Side-chain swaps in an antibody against a phage ABA sandwich domain

Our target is the phage ABA sandwich domain-containing protein from Bacillales: MDKIDVIARRILGWKQNSLHKWYNHEEGLFIENFNPYENMEHAMLIVSRLERFGFHYTKQSETEACFSNAYVKECSSGDTLALAITNAAYSLAEVNTISSEWL

We start from this antibody Fv, with its heavy chain (HC) and light chain (LC) each numbered sequentially: VH: QVQLVQSGAEVKKPGASVKVSCKASGYIFTYSIINWMRQAPGQGLEWMGWIFPKKGKTTYADKFQGRVTFTLDTSISTAYMELSRLRSDDTAVYYCARHHFLFRYLLYWGQGTLVTVSS VL: DVVMTQSPLSLPVTLGQPASISCRSSQSYVGSSGVDFYHWYLQKPGQSPQLLIYLASRRASGVPDRFSGSGSGTDFTLKISRVEAEDVGVYYCMQNYDILLTFGQGTKLEIK

Folding the sequences together gives this model.
């Protein structure tokens, strides 16, 4: 399963239909061409979701981002801020590597 | 498939210590908070604390502070709970459970470990 | 310290009838997140607890739709629309909003 799929399913709670289109059932919206590694608006969807669930987002620099709560702090870097955000989010989601947690 | 498998039942005398293991499989151990609970016979669930394997950070419930220690062996994906200076009212089933990183619920529980403290 | 108070503590129910269990927290976690970190578990006789409802109102995978959760702030309710024999056990509410987890005292559901 690629990294974008992991983020979409485990953090954002989206599901894919038979045409491989992402659906956000909480908002009733389809998401076209989801790619948070290249698209800052898509990376900010990750930030908003994690903040809703009690994470604190920190921009350390244009190349480093962190997510933290009372239990965990996960920081990552990338050539762009979107990459850094997405890498940090992927590290959080990697902790849940089994399919039963994709609800 | 996520599994938490605990060590077997133990019988201990008052004043002794017990160390219960919780071996995890099916996920990346270092990022998942492990919670410890116990349940005395006929009683409700009681939270003892948690450990975050990646940082080794622990939090203990006040009732157990000074008597309980959580440790890890990350090479075998195993968490440990050690309770010292055992008393007869420490007789209980002890559980480990995995903490969901986003929703914070306890979905995956170990099978429980009965610790009996008697003379 | 947060105290979670369940009512009733003993709940005898006739098969096929509805059941309702309330849980009240001593503190409101009106957080900036807007999420209620309150969950319900069932512990059947001889088993580990199993998750029923998470985030106050969402059913866990495989949980029948006769189970529902509602509430916010300090007052939360678990409802069973029609009790079945397999529903026997002890029900716990739990909060996990703070770094300290708290369980309610438990509600023992029995068939009368």
């Amino acid at each position: 399963m690629d990294k974008i799929d992991v983020i979409a399913r485990r953090i954002l709670g989206w599901k894919q239909n038979s045409l491989h289109k992402w659906y956000n059932h909480e908002e009733g919206l389809f998401i076209e061409n989801f790619n948070p590694y290249e698209n800052m608006e898509h990376a900010m969807l990750i930030v908003s979701r994690l903040e809703r669930f009690g994470f604190h987002y920190t921009k350390q620099s244009e190349t480093e981002a962190c997510f933290s709560n009372a239990y965990v702090k996960e920081c990552s870097s990338g050539d762009t801020l979107a990459l850094a955000i997405t890498n940090a989010a992927y590290s959080l989601a990697e902790v849940n590597t089994i399919s039963s947690e994709w609800l | 498939q996520v599994q938490l498998v605990q060590s077997g039942a133990e019988v201990k005398k008052p004043g002794a210590s017990v160390k219960v293991s919780c071996k995890a499989s099916g996920y990346i151990f270092t990022y998942s908070i492990i919670n410890w609970m116990r349940q005395a016979p006929g009683q409700g669930l009681e939270w003892m604390g948690w450990i975050f394997p990646k940082k080794g950070k622990t939090t203990y419930a006040d009732k157990f502070q000074g008597r309980v220690t959580f440790t890890l062996d990350t090479s075998i994906s195993t968490a440990y709970m050690e309770l010292s200076r055992l008393r007869s009212d420490d007789t209980a089933v002890y559980y480990c459970a995995r903490h969901h990183f986003l929703f914070r619920y306890l979905l995956y529980w170990g099978q429980g470990t009965l610790v009996t403290v008697s003379s | 310290d947060v105290v979670m108070t369940q009512s009733p503590l003993s709940l005898p129910v006739t098969l096929g009838q509805p059941a309702s269990i309330s849980c009240r927290s001593s503190q409101s976690y009106v957080g900036s997140s807007g999420v209620d970190f309150y969950h319900w578990y069932l512990q059947k006789p001889g088993q580990s607890p199993q998750l029923l409802i998470y985030l106050a109102s969402r059913r866990a995978s495989g949980v029948p739709d006769r189970f529902s959760g509602s509430g916010s702030g300090t007052d939360f309710t678990l409802k069973i629309s029609r009790v079945e024999a397999e529903d026997v056990g002890v029900y716990y509410c739990m909060q996990n909003y703070d770094i300290l987890l708290t369980f309610g005292q438990g509600t023992k559901l029995e068939i009368k």

Every structure and binding outcome here is a computer model's prediction, not a measurement.

The first candidate is LC S33H, at a serine that rests against target Arg52. It seems that this swap is inconsequential for predicted binding, so the starting design remains our best so far, the incumbent. Histidine keeps the contact and adds a hydrogen bond to the backbone of target Glu51, with no evident payoff.

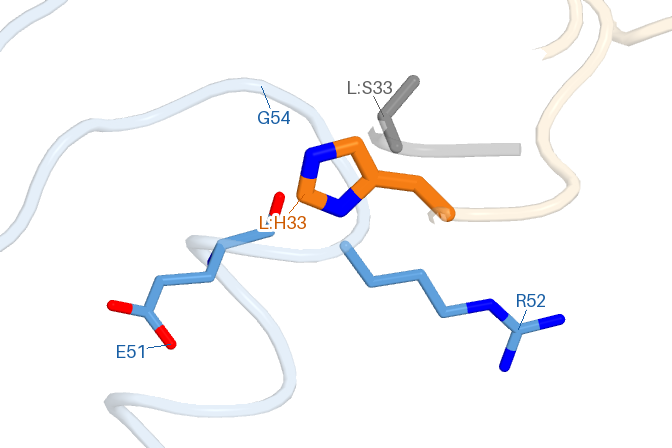
LC S33H near target Glu51, Arg52 and Gly54, with the old side chain gray, the new one orange and target residues blue. The close-ups each come from a single predicted structure, whose polar contacts are dashed; the text goes by what most predictions agree on, which may be fewer bonds.

Now we evaluate HC Y31R, HC K54Y and LC G31N together. The tyrosine touches target Val95, the lysine forms a salt bridge with target Glu74, and the glycine has no steady partner. This candidate is predicted to bind more strongly and becomes the incumbent. HC Arg31 takes over the salt bridge, HC Tyr54 only grazes that glutamate, and LC Asn31 hydrogen-bonds to the backbone of target Arg52. The new polar contacts may help, but we can't divide the credit.

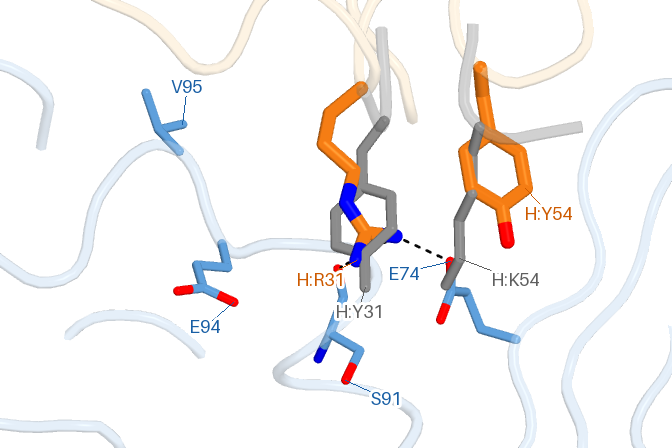
HC Y31R and K54Y, with target Glu74, Ser91, Glu94 and Val95.

LC S33H returns in this background, where the serine still lies against target Arg52. The complex is likely tighter, and we keep the swap. Histidine again touches target Glu51 and Arg52 and bonds to the glutamate's backbone. These are the same contacts as before, so they don't explain the different outcome.

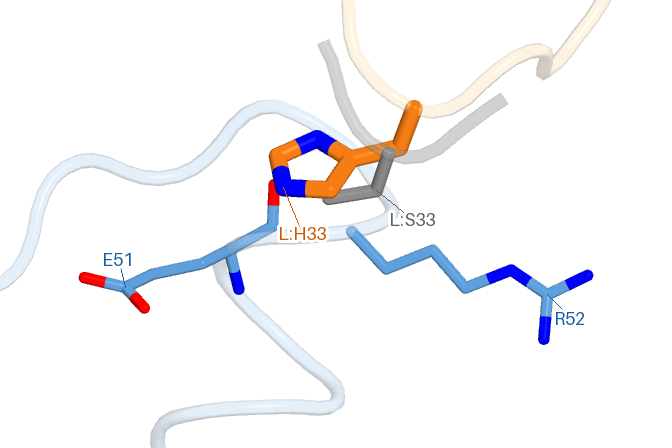
LC S33H beside target Glu51 and Arg52.

HC F52T replaces a phenylalanine in the second heavy-chain loop that leans on target Val72. The prediction reads: probably a better binder, so we carry it forward. Threonine sits against target Tyr71 and hydrogen-bonds to its backbone, while HC Tyr54 settles onto target Val72 and Lys73. A small polar residue may let this loop fit more closely, outweighing contacts lost by HC Arg104 and LC Ile99.

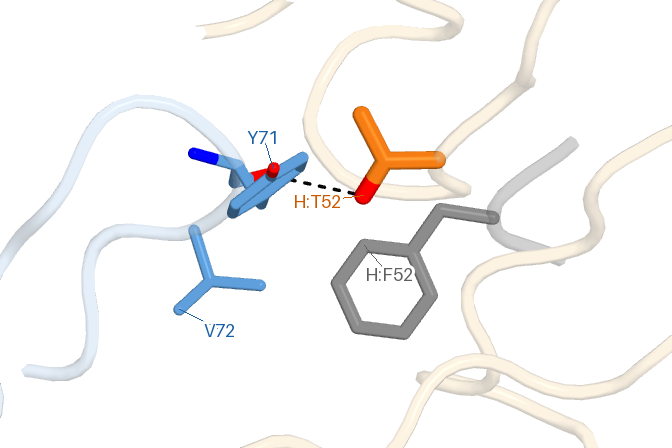
HC F52T beside target Tyr71 and Val72.

LC Asp98 only brushes target Tyr71. When you put in LC D98T, predicted affinity holds, and the incumbent stays. Threonine makes equally little contact, which suggests that the charge here matters little.

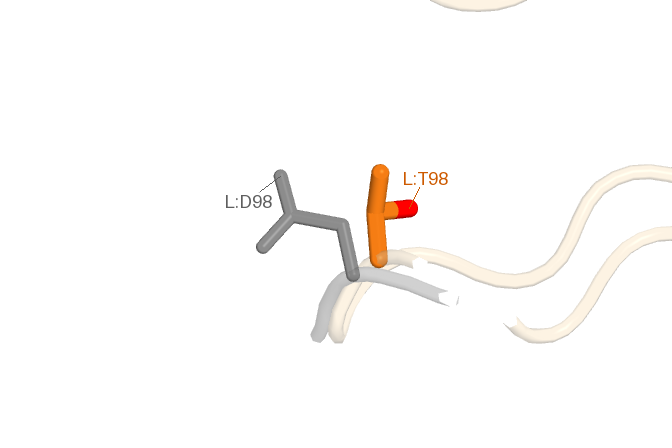
LC D98T, with no target residue near enough to draw.

Next is LC H33R, replacing the histidine that lies against target Arg52. This swap seems unfavorable to predicted binding, and we leave it behind. Arginine touches the same residue, and HC His100 picks up target Leu103. The likely cost is placing one positive charge against another.

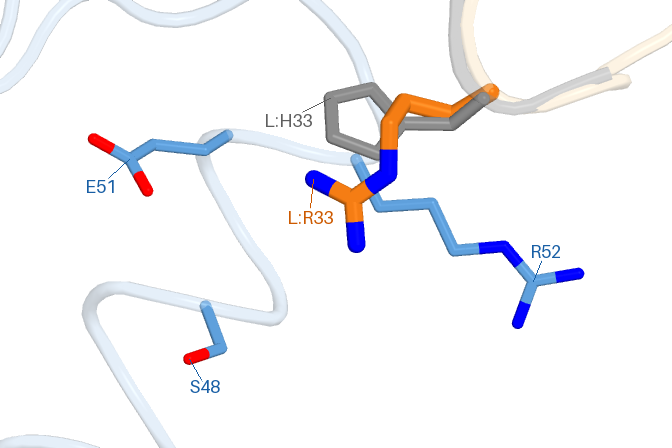
LC H33R, with target Ser48, Glu51 and Arg52.

We evaluate HC I33Y with LC L55Q, where the isoleucine contacts target Tyr71 and the leucine contacts target Phe53. This candidate is predicted to bind far more weakly than the incumbent. The new tyrosine still reaches target Tyr71, but the binder shifts, the glutamine scarcely meets target Phe53, and LC Phe37 loses that ring. Crowding at one site, lost hydrophobic cover at the other, or both could be responsible.

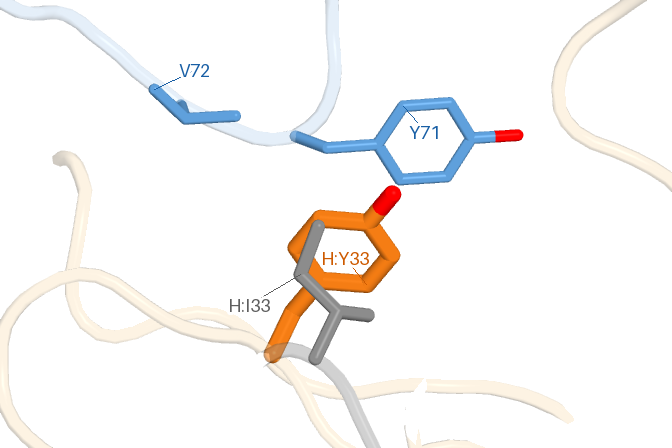
HC I33Y beside target Tyr71 and Val72.

Consider HC F101N, HC F103L and LC V35F. HC Phe101 nestles among target Ile11, Leu92 and Ala93, HC Phe103 meets target Phe53, and LC Val35 touches target Arg52 and Phe53. The resulting complex is likely far looser than the incumbent's. The model can't place this binder reliably, so we have no new contacts to read. Losing aromatic surface from a hydrophobic patch is a plausible cause, as is the added light-chain bulk.

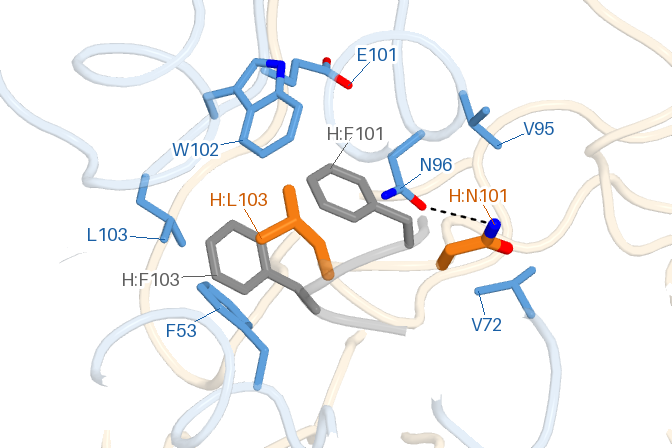
HC F101N and F103L, with target residues including Phe53, Val72, Val95 and Asn96.

Another candidate combines HC Y54K, L102M and L107A. HC Tyr54 lies on target Val72 and Lys73, HC Leu102 fits against target Ile11, Phe53 and Phe55, and HC Leu107 skims target Glu101. The computed verdict: probably a much worse binder, so the incumbent stands. Again no dependable binding arrangement emerges. Disturbing HC Leu102's hydrophobic fit could matter, though either other swap might contribute.

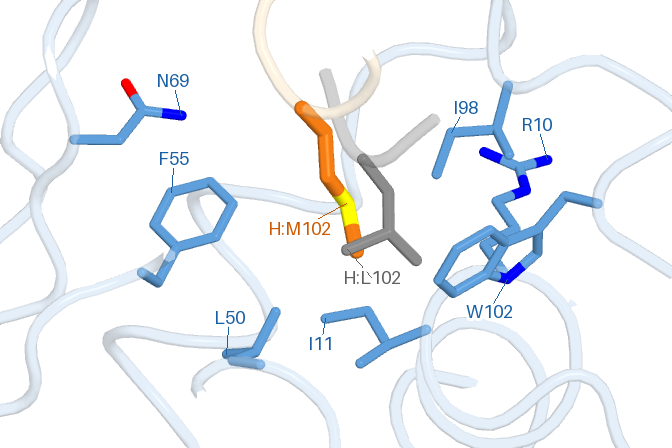
HC L102M, with target residues including Ile11, Leu50 and Phe55.

HC His99 contacts target Tyr71, while LC Ile99 hardly reaches target Ala70 and Tyr71. When you put in HC H99M and LC I99S, predicted affinity rises, giving us a new incumbent. Both new side chains rest against target Tyr71. A flexible methionine and a small serine may together accommodate that ring better.

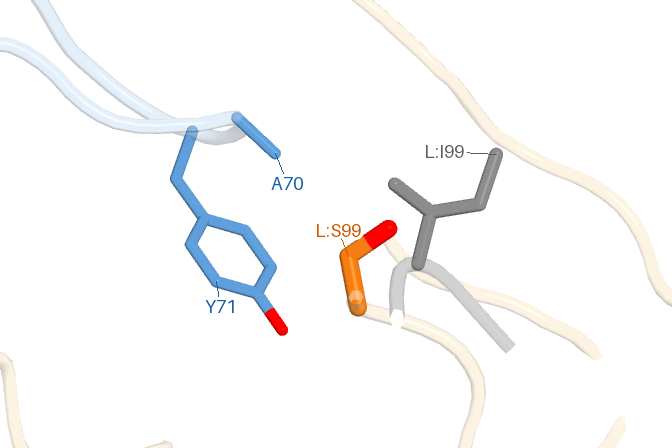
LC I99S beside target Ala70 and Tyr71.

LC S99L changes that serine next to target Tyr71. Placed in the incumbent, it seems strongly unfavorable to predicted binding. Leucine still touches the tyrosine, but HC Thr52 no longer nestles against it, and HC Phe101 loses target Ile11. Extra bulk here may unseat other parts of the interface.

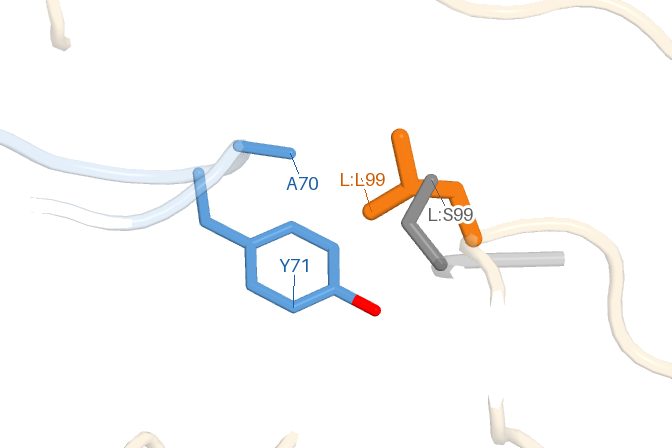
LC S99L beside target Ala70 and Tyr71.

We next evaluate HC Y27Q with HC L102W. The tyrosine touches target Asn96, and the leucine sits among target Ile11, Phe53 and Phe55. This candidate is expected to bind much more weakly than the incumbent. Glutamine just grazes target Ile98. Tryptophan reaches target Leu50, Thr97 and Trp102 but gives up Phe53, as does LC Leu55. The binder shifts, and HC Phe101 changes partners. The tryptophan may be too large for the original fit, though its effect isn't isolated.

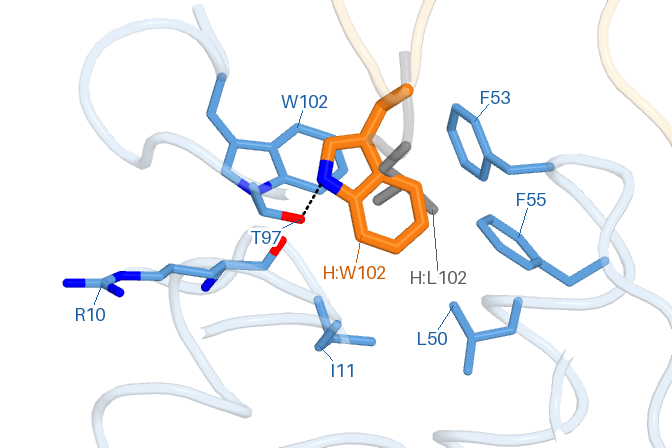
HC L102W, with target residues including Ile11, Leu50, Phe53 and Phe55.

Take HC R31H with LC H33D. The arginine forms salt bridges with target Glu74 and Glu94 and bonds to the backbone of target Ser91. The light-chain histidine bonds to target Glu51's backbone and touches target Arg52. The complex is likely about as tight as the incumbent's, so neither swap stays. HC His31 now rests on target Val95, and LC Asp33 hardly meets target Arg52. New contacts elsewhere, from HC Val2 and Tyr27 to target Ile98 and from HC Trp50 to target Ala70, may offset the lost polar bonds.

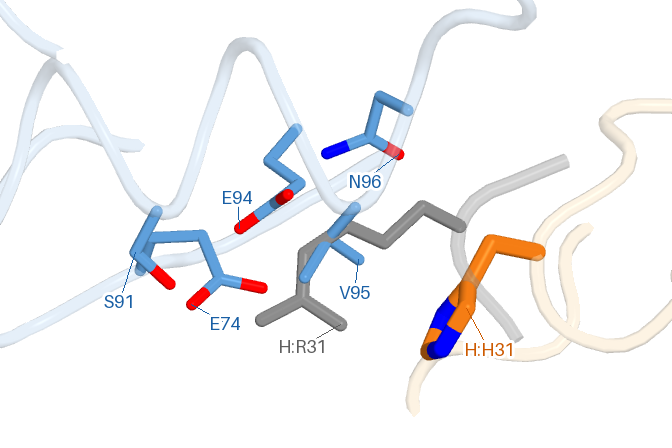
HC R31H, with target Glu74, Ser91, Glu94, Val95 and Asn96.

HC T52M replaces the threonine that touches target Tyr71 and bonds to its backbone. The prediction: probably a worse binder, so threonine stays. Methionine contacts target Val72 instead, as phenylalanine did, and HC Tyr54 loses target Val72 and Lys73. Both larger residues lack the hydroxyl, and both may keep HC Tyr54 from settling onto the target.

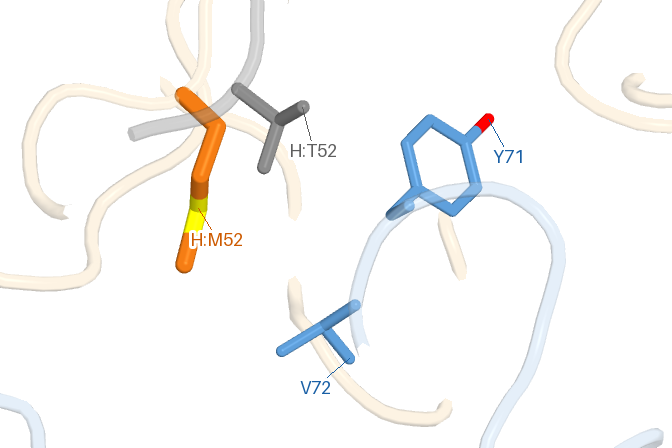
HC T52M beside target Tyr71 and Val72.

HC Tyr27 lies against target Asn96, and LC Leu55 against target Phe53. When you introduce HC Y27T and LC L55F, modelled affinity holds, and we keep the incumbent. Threonine finds no steady partner, while phenylalanine preserves the contact with target Phe53. Elsewhere, HC Leu102 gains target Leu50, and LC Asn96 and Ser99 let go of target Tyr71. LC position 55 appears to accept another hydrophobic residue, at least in this pairing.

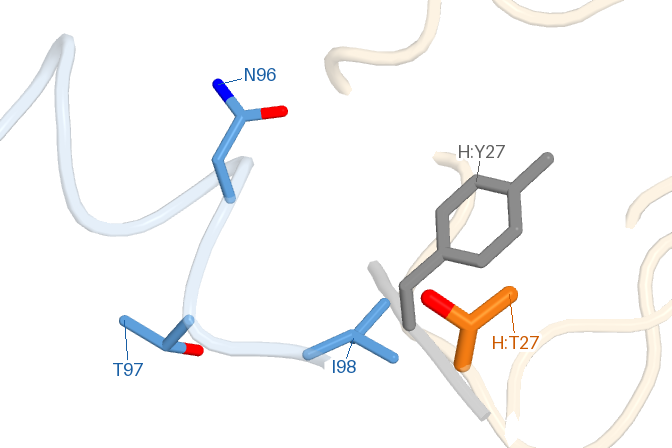
HC Y27T, with target Asn96, Thr97 and Ile98.

HC I28Q replaces an isoleucine that leans on target Glu94. It seems inconsequential for predicted binding and isn't kept. Glutamine only brushes target Val95. HC Val2 and Tyr27 gain target Ile98 as HC Phe101 loses target Ile11 and Ala93, so the changes may cancel.

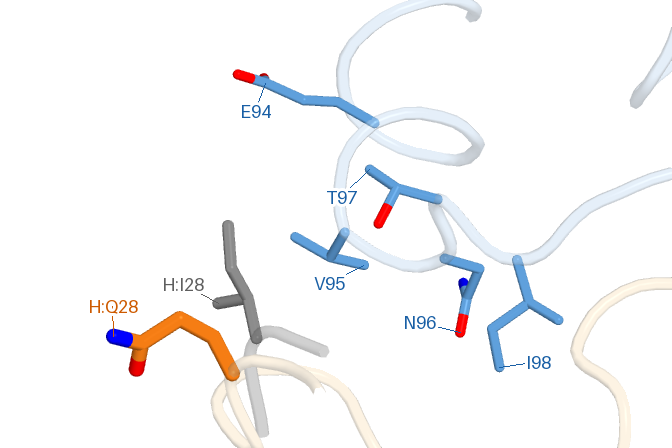
HC I28Q, with target residues Glu94 through Ile98.

Now we evaluate LC S99M, again at the serine against target Tyr71. This candidate is predicted to bind far more weakly than the incumbent. Methionine touches target Ala70 and Tyr71, but LC Asn96 loses its hydrogen bond to the tyrosine. We've seen that bond go without a net penalty, so crowding is the likelier explanation, and it fits the leucine result too.

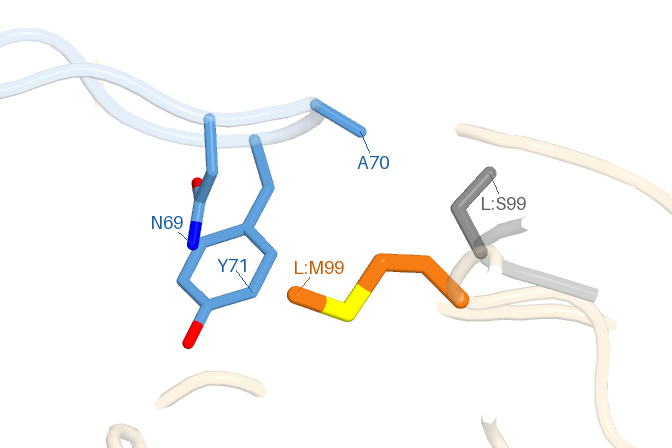
LC S99M, with target Asn69, Ala70 and Tyr71.

LC H33T replaces the histidine that bonds to target Glu51's backbone and rests on target Arg52. The complex is likely no tighter or looser, and histidine stays. Threonine touches target Arg52 and bonds to that residue's backbone instead, so one hydrogen bond may stand in for the other.

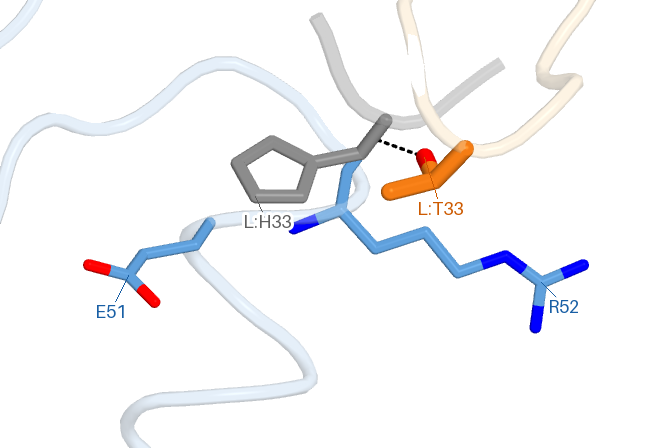
LC H33T beside target Glu51 and Arg52.

Our best design overall carries HC Y31R, F52T, K54Y and H99M, with LC G31N, S33H and I99S. Its interface is modelled with confidence, and it is predicted to bind far better than the starting design. Here is its sequence: VH: QVQLVQSGAEVKKPGASVKVSCKASGYIFTRSIINWMRQAPGQGLEWMGWITPYKGKTTYADKFQGRVTFTLDTSISTAYMELSRLRSDDTAVYYCARMHFLFRYLLYWGQGTLVTVSS VL: DVVMTQSPLSLPVTLGQPASISCRSSQSYVNSHGVDFYHWYLQKPGQSPQLLIYLASRRASGVPDRFSGSGSGTDFTLKISRVEAEDVGVYYCMQNYDSLLTFGQGTKLEIK

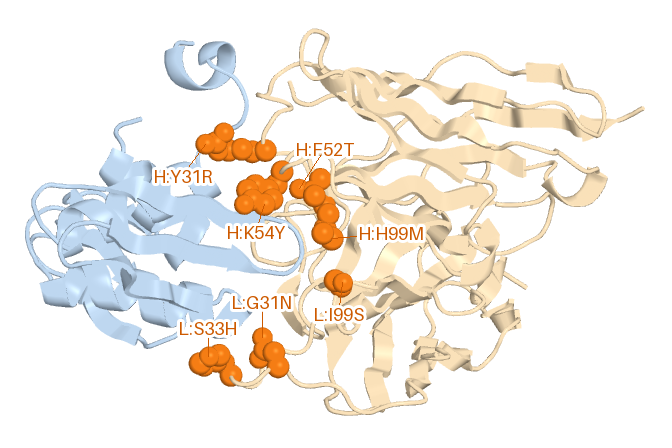
The whole final complex, with the target pale blue, the binder pale orange and side chains that differ from the start as orange spheres.

So what does this target want? The predictions favor a close fit around target Tyr71, supplied by HC Ile33, Trp50, Met99 and Arg104, with a hydrogen bond from LC Asn96. The clearest preferences there are for small polar residues: threonine over phenylalanine or methionine at HC 52, and serine well ahead of leucine or methionine at LC 99.

They also favor hydrophobic cover for target Ile11, Phe53, Phe55 and Leu92, shared among HC Phe101, Leu102 and Phe103 and LC Val35, Phe37 and Leu55, though that evidence comes from combined swaps. Near target Glu51 and Arg52, histidine or threonine at LC 33 can bond to the backbone. HC Arg31 pairs with target Glu74 and Glu94, but those salt bridges appear replaceable.

The predictions argue against arginine at LC 33, extra bulk at HC 52 or LC 99, and combinations that make the hydrophobic patch more polar or replace HC Leu102. They favor side chains that fit the available space and leave their neighbors' contacts in place.